Client: My minibinder covers a largely hydrophobic surface of GK19388 from Drosophila willistoni, formed by the strands at both ends of the sequence, a helix and nearby loops.

The target: MGAHLASPHNFKEFNHLREVANKRRSYWLDINDLGKEGEYVSETTGMPSDFLLFQPNEPRNLNDSQHCIRLVDSEMDDEVCSSKFYFICELY

The starting binder: MSKKEKKARRKAYKQFQKEADKHEKNPKPSYKAFPPEFAGDKEEAQAFIKYMVKEYKKKKAKEQ

Structure prediction before any mutation:
Amino acid sequence: MGAHLASPHNFKEFNHLREVANKRRSYWLDINDLGKEGEYVSETTGMPSDFLLFQPNEPRNLNDSQHCIRLVDSEMDDEVCSSKFYFICELY
Amino acid sequence: MSKKEKKARRKAYKQFQKEADKHEKNPKPSYKAFPPEFAGDKEEAQAFIKYMVKEYKKKKAKEQ
């Protein structure tokens, strides 16, 4: 048995996350572009993320400070990595 | 670590342990959400998940 931050690979897995998440809460995913701005990677695999579904006009990377990806309002959004949100643990 | 933080981590681990036991009986990908007081920011959450997995594996090894 293993676990990591939620790492959706397709729309089906992403919908599973949306079903367990509260739309008004923010949840950390395992995705960031800390290594290179605009290049989103899964920290679980170290490879480019297999699945991204951003809200319209996202990501914004406000003040070049938003490099981590959260689930909020059933979609993806970039945020400051030091923000304190809920997190979803994926057991595999 | 503060007393409050120790209590939160212990509570989170107990919740994780229950979910992990369910997963071992029925091995399907499963999800468990935790509030921010259990780990903090994203980096701390990732580290805490690794810690919980490590502790769970230690527990399972002792049961054999």

Consultant: The binder lays two helices on that surface, and the segment between them pairs with the target's last strand. Every structure and outcome here is a computed view of the interface, not a lab measurement.

Client: The start is the current lead, and I need something at least as good. Does the G40D mutant clear that bar? Binder loop residue Gly40 only grazes target Ser83, Lys84 and Phe85.

Consultant: Yes, it is predicted to match the lead, though a tie isn't carried forward. Asp40 forms a salt bridge with target Lys84, but exposed charge pairs often earn little, since water competes for them.

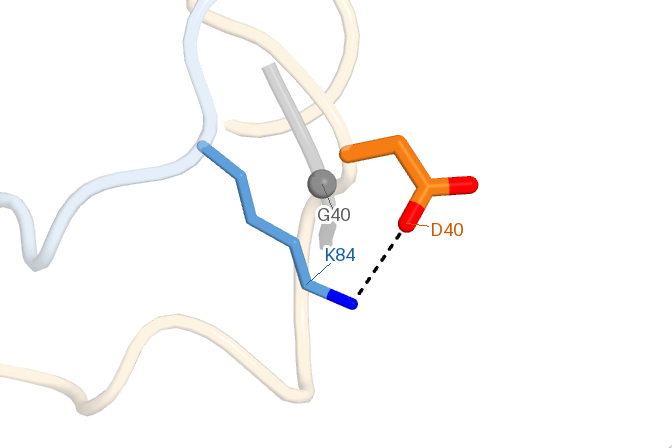
G40D beside target Lys84, with the old side chain gray, the new one orange and target residues blue. Throughout, dashed lines are the polar contacts of just the one model drawn; the description keeps to bonds found in a majority of the models.

Client: Which way do E24L, K32S, F38M and D41S shift affinity? Binder Glu24, in the first helix, brushes target Met1. In the loops, Lys32 bonds to the backbone of target Cys89, while Phe38 and Asp41 rest on target Phe87 and Ser82.

Consultant: Downward; predicted affinity drops. Positions 24, 32 and 41 keep their contacts, but Met38 finds no steady partner. Losing aromatic packing on target Phe87 may be the cost, though no swap is isolated.

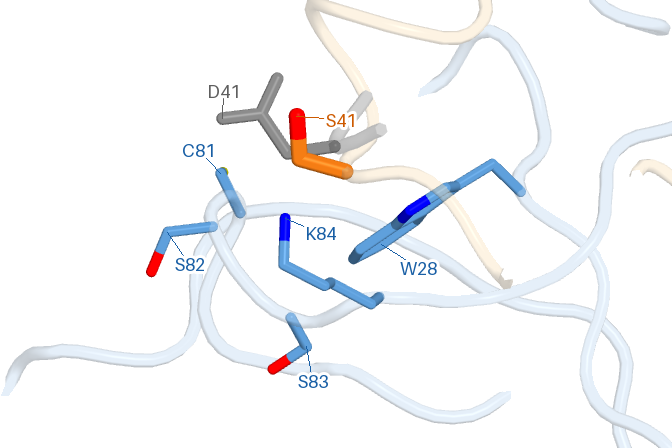
D41S with target Trp28, Ser82 and Lys84.

Client: Is H23K harmful or helpful? His23, in the binder's first helix, touches target Met1, Leu91 and Tyr92.

Consultant: Neither, by the prediction. Lys23 loses target Met1 but keeps the other two, so its long carbon chain probably substitutes for the ring.

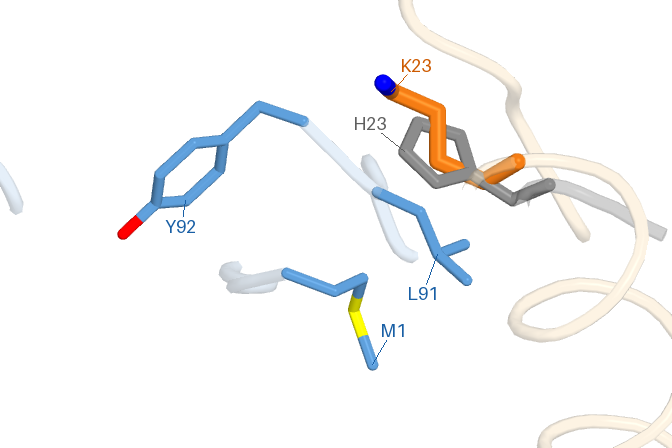
H23K with target Met1, Leu91 and Tyr92.

Client: Is F16K with S30Y better, worse or the same? Binder Phe16, in that helix, nestles among target Met1, Ala3, Cys89 and Leu91, and loop residue Ser30 bonds to target Leu91's backbone.

Consultant: Far worse, as modelled. Tyr30 keeps the bond, but Lys16 has no stable contact, the pose shifts, and binder His23 comes off the target. A charge probably cannot replace a ring in that greasy patch, although Tyr30 may contribute.

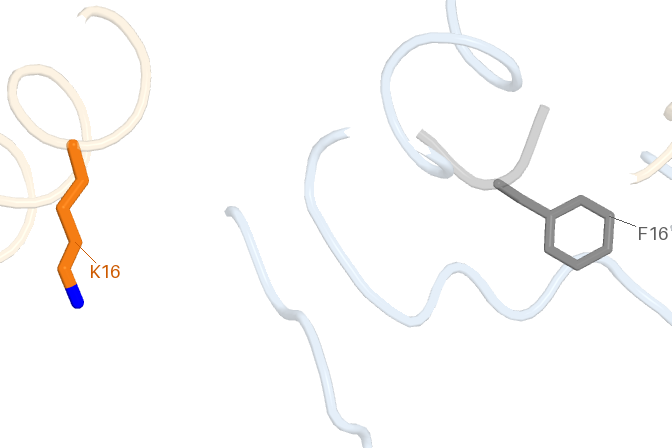
F16K, with the old binder laid onto the new pose and no target residue close enough to draw.

Client: Characterise the effect of K28H with P36K. Binder loop residue Lys28 skims target Leu91, and strand residue Pro36 lies against target Lys84, Phe85 and Tyr86.

Consultant: Unfavourable: predicted binding suffers. His28 stays marginal, Lys36 retains only target Tyr86, and binder Ala33 and Pro35 lose packing. Proline's rigidity may have been holding this stretch in place.

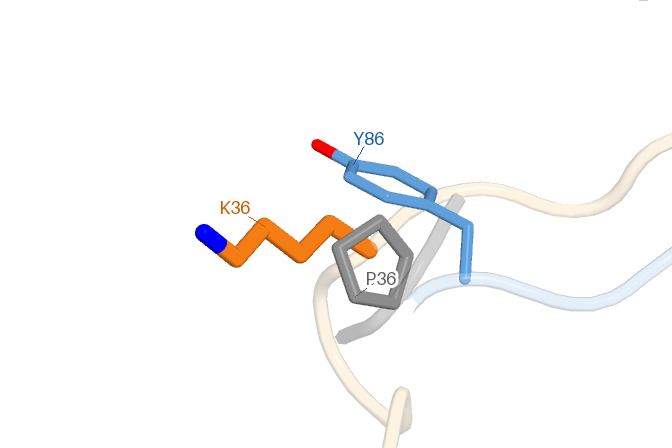
P36K with target Tyr86, the old binder laid onto the new pose.

Client: Is binding lost with S30A and K57M? Binder Ser30 has that bond to target Leu91, and Lys57, in the second helix, hardly reaches target Met1.

Consultant: No, it's expected to be preserved. Met57 remains peripheral and Ala30 keeps the bond, which runs between backbones and so presumably needs no hydroxyl.

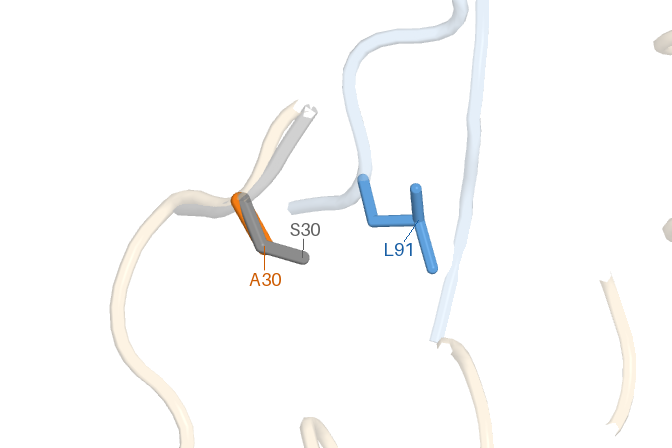
S30A with target Leu91.

Client: Does E37M at least equal the current lead, still the starting design? Binder loop residue Glu37 has no consistent partner.

Consultant: Yes, it is predicted to surpass it, and becomes the current lead. Met37 takes over packing on target Phe87 from binder Phe38 and Ala39, while binder Gly40 gains backbone hydrogen bonds to target Trp28 and Phe85. A flexible nonpolar chain probably suits that ring better than a carboxylate does.

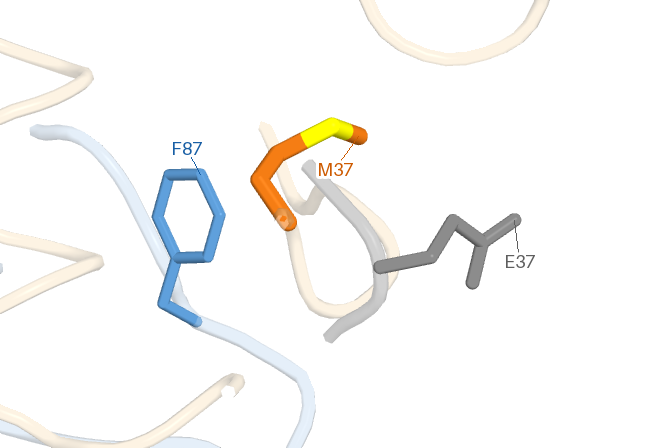
E37M with target Phe87.

Client: Predict the direction for Y31L with A33P, in the loop before the binder's strand. Tyr31 spreads over target Ala6, His16, Leu17, Val20, Ile88 and Glu90, and Ala33 meets target Tyr27.

Consultant: Downward; computed affinity falls. Leu31 keeps only target Leu17 and Glu90, Pro33 moves to target Val20, and binder Phe34 loses its backbone bond to target Phe87. Leucine may be too small to replace the ring here, but the proline could also disturb the strand.

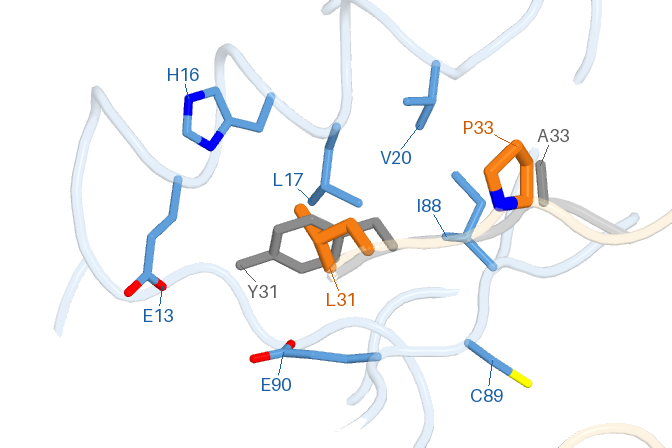
Y31L and A33P with target His16, Leu17, Val20, Ile88 and Glu90.

Client: Are A33P, P36I, A39P and G40A together harmful or helpful? Binder Ala33 touches target Tyr27, and Pro36 covers target Lys84 through Tyr86. Binder Ala39 grazes target Lys84, and Gly40 bonds to target Trp28 and Phe85.

Consultant: Helpful, the prediction suggests, and all four enter the current lead. Pro33 meets target His16 and Leu17, Pro39 meets target Lys84 and Tyr86, and Ala40 keeps its bonds while adding target Phe87. Ile36 sits against target Phe87 and Cys89.

The strand pairing also slides by two residues: binder Phe34 now bonds to target Cys89, and Ile36 to target Phe87. Isoleucine has the backbone NH that proline lacks, which may permit this new register, but no single swap can take the credit.

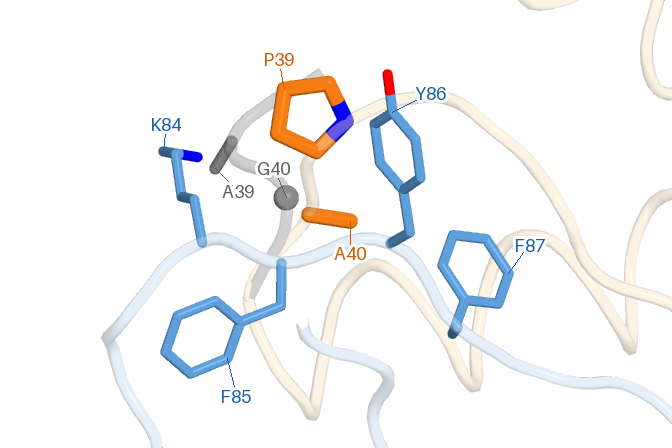
G40A and A39P with target Lys84, Phe85, Tyr86 and Phe87.

Client: Is D41P better, worse or the same? Asp41, just before the binder's second helix, leans on target Ser82.

Consultant: The same, as computed, so it isn't kept. Pro41 touches target Ser82 and Lys84, suggesting the acid is dispensable.

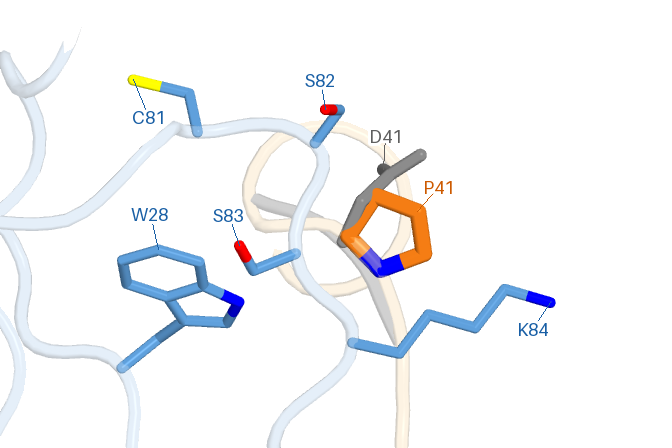
D41P with target Trp28, Ser82 and Lys84.

Client: Characterise F34V with P35L, both in the binder's strand. Phe34 bonds to target Cys89 and touches it and Leu91, while Pro35 contacts target Val20 and Tyr27.

Consultant: Favourable: predicted binding improves, making this the current lead. Val34 faces target Val20, Ile88 and Glu90. The register slides again, with Leu35 bonding to target Cys89's backbone and binder Pro33 to target Leu91's. Valine's liking for strands and a freed NH at position 35 may together improve the pairing.

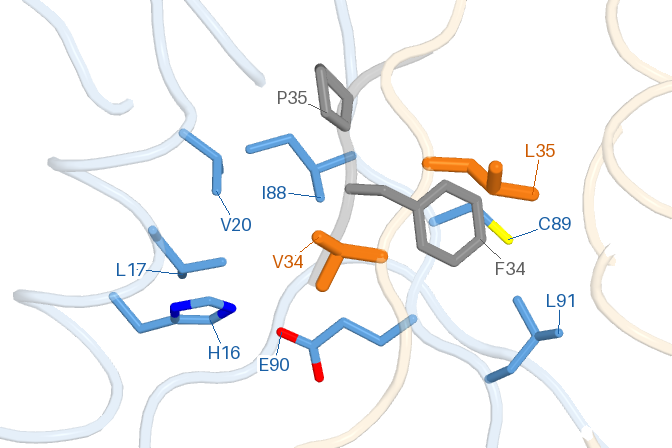
F34V and P35L with target Val20, Ile88, Cys89, Glu90 and Leu91.

Client: Is binding lost with Y31D? Binder loop residue Tyr31 now touches only target Lys12.

Consultant: No, it's predicted to hold, and the lead stands. Asp31 has no lasting contact, and binder Lys32 loses a hydrogen bond to target His4. The ring probably matters little now that binder Val34 occupies much of its former site.

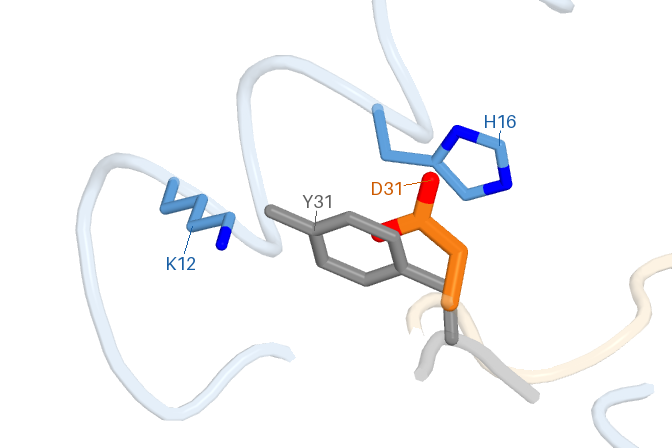
Y31D with target Lys12 and His16.

Client: Does H23Y with M37E clear the bar? Binder His23 lies on target Tyr92 and bonds to its backbone. Binder Met37 now pairs with target Phe87's backbone and covers both that residue and Cys89.

Consultant: No, it is predicted to fall far short. Tyr23 touches target Met1, Leu91 and Tyr92, but Glu37 turns to target Tyr27 and Tyr86, and binder Pro33 loses its bond to target Leu91. I suspect the charge at 37 upsets the pairing, given methionine's earlier advantage, though Tyr23 isn't cleared.

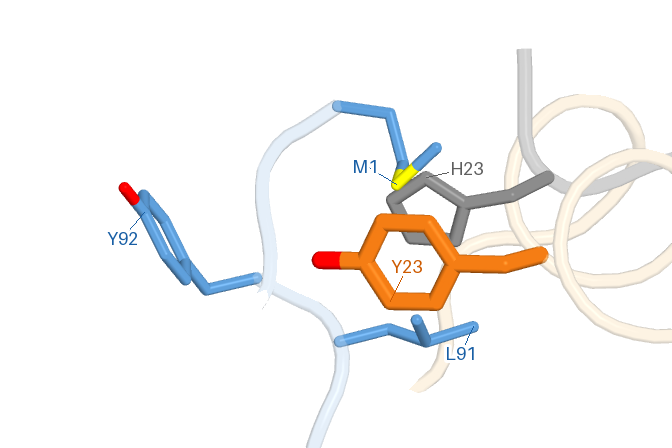
H23Y with target Met1, Leu91 and Tyr92.

Client: Which way does E19S move affinity? Glu19, in the binder's first helix, rests against target Leu91.

Consultant: Neither way; expected affinity is about unchanged. Ser19 scarcely reaches that leucine, so the contact seems to be worth little.

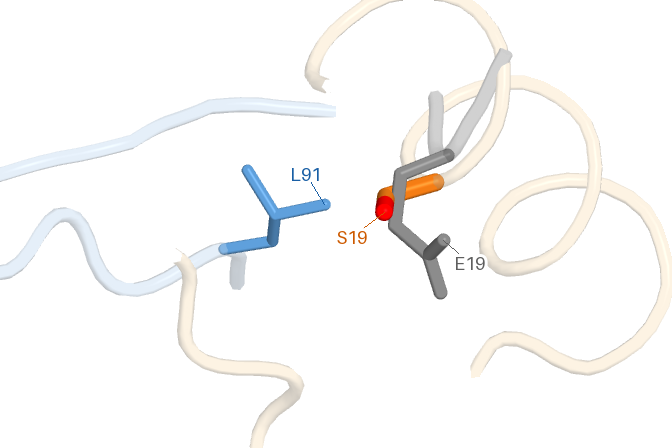
E19S with target Leu91.

Client: Is A40D with K42E harmful or helpful? Binder Ala40 contacts target Trp28, Phe85 and Phe87. Lys42, in the second helix, sits among target Leu5, Trp28, Cys68 and Cys81, bonds to the backbones of target Leu29, Ile31 and Cys81, and forms a salt bridge with target Glu43.

Consultant: Very harmful, by the prediction. No reliable pose emerges, so new contacts can't be described. Glutamate at 42 would plausibly be repelled by target Glu43 and the backbone oxygens. Asp40 was tolerated earlier, albeit in another design, which points toward the charge reversal without proving it.

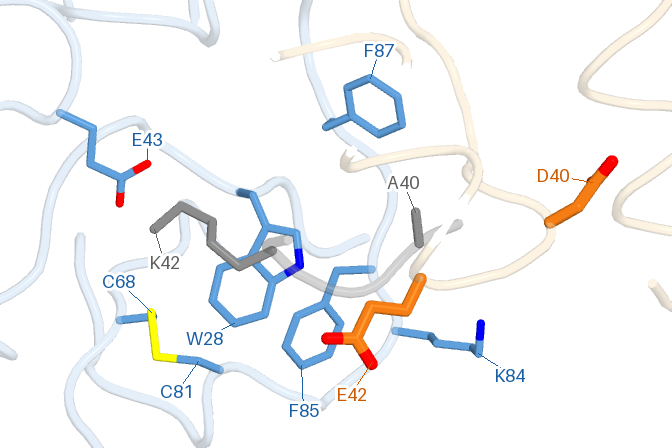
K42E and A40D laid onto the earlier design's pose, with target Trp28, Glu43, Cys81 and Phe87.

Client: How does A40L with D41K compare with the current lead? Binder Ala40 has those same contacts, and Asp41 touches target Ser82.

Consultant: About the same, as modelled, so neither is kept. Leu40 preserves the backbone bonds and packing, and Lys41 adds target Lys84, while binder Glu44 loses its salt bridge to that lysine. Position 40 seems to work mainly through its backbone.

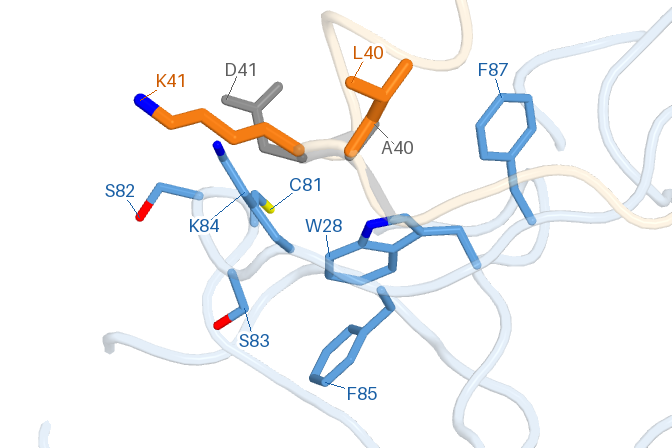
A40L and D41K with target Trp28, Ser82, Lys84, Phe85 and Phe87.

Client: Characterise P33M, F38Y, D41K and A45L together. Binder Pro33 pairs with target Leu91, and Asp41 touches target Ser82. Binder Phe38 and second-helix Ala45 both meet target Phe87.

Consultant: Strongly unfavourable: predicted binding suffers badly. Met33 loses the pairing, Tyr38 makes only glancing contact, and binder Leu35 loses its bond to target Cys89. Lys41 adds target Lys84, and Leu45 adds target Leu5 and Trp28. The loosened strand probably outweighs those gains, but which swap loosens it is unclear.

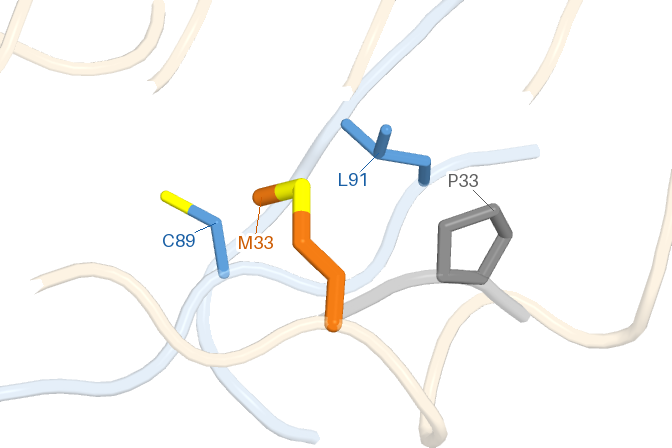
P33M with target Cys89 and Leu91.

Client: Is binding lost with F16I and A20P, in the binder's first helix? Phe16 still contacts target Met1, Ala3, Cys89 and Leu91, and Ala20 touches target Met1.

Consultant: Yes, predicted binding declines steeply. The pose shifts, Ile16 has no steady partner, and Pro20 just brushes target Phe11. Isoleucine may lack the ring's reach, and proline tends to break helices, so either could be responsible.

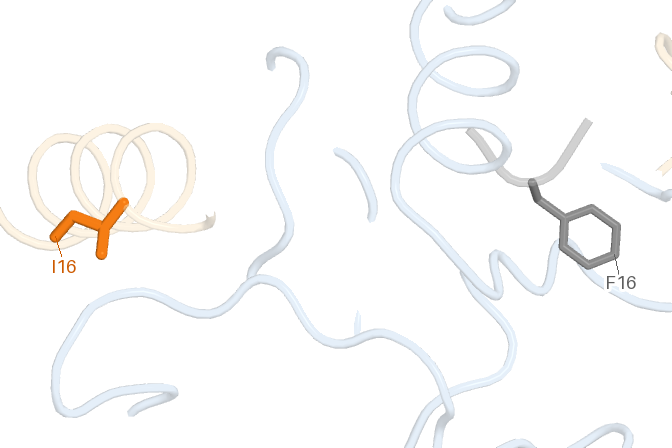
F16I, with the old binder laid onto the new pose and no target residue near enough to show.

Client: Is I49L at least as good as the current lead? Ile49, in the binder's second helix, covers target Ala3, His4, Leu5, Phe87 and Cys89.

Consultant: Yes, it is predicted to match it, so Ile49 stays. Leu49 keeps all but target Ala3, suggesting that similar nonpolar bulk suffices.

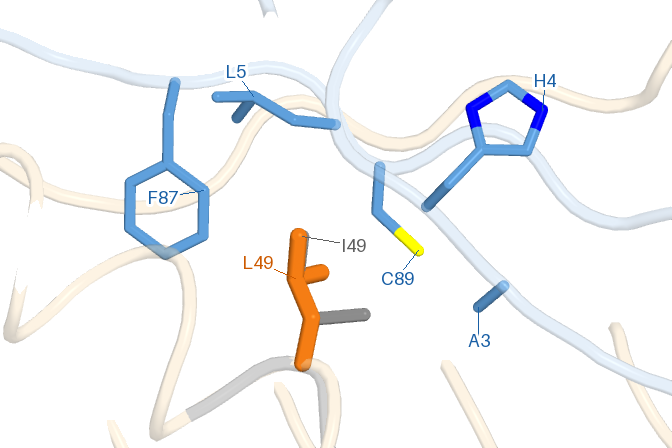
I49L with target Ala3, His4, Leu5, Phe87 and Cys89.

Client: Which design is best overall?

Consultant: The one carrying A33P, F34V, P35L, P36I, E37M, A39P and G40A. It is predicted to bind far better than the start, with a confidently modelled interface.

Its sequence: MSKKEKKARRKAYKQFQKEADKHEKNPKPSYKPVLIMFPADKEEAQAFIKYMVKEYKKKKAKEQ

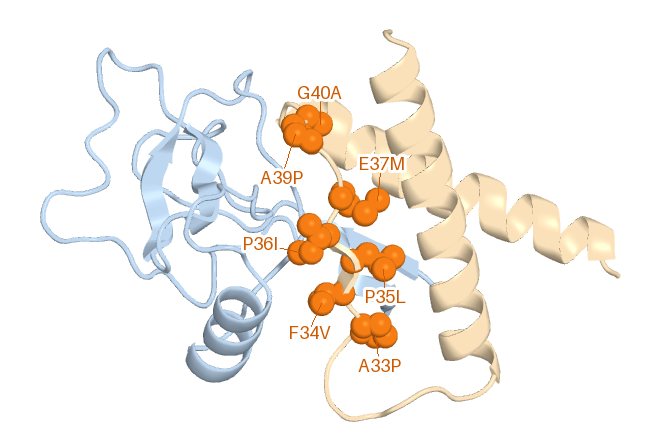
The final complex, with the target pale blue, the binder pale orange and side chains that differ from the start as orange spheres.

Client: What does this target want from a binder?

Consultant: The predictions favor an extended segment paired along target Phe85 to Leu91, with backbone bonds from binder positions 33, 35, 37 and 40. Its side chains are best nonpolar: Val34 and Ile36 beside target Ile88, and Met37 over target Phe87 and Cys89. Only the methionine's benefit appears as a single swap.

Around that segment, they favor an aromatic ring at binder position 16, aliphatic bulk at 49, and lysine at 42 reaching target Glu43 and nearby backbone oxygens. The case for 16 and 42 rests on paired swaps. Binder positions 19 and 41 look tolerant, as does 31 once the register has moved.

They argue against acids at 37 or 42, lysine at 16, proline within the first helix, and combinations that gain side-chain contacts at the expense of strand pairing.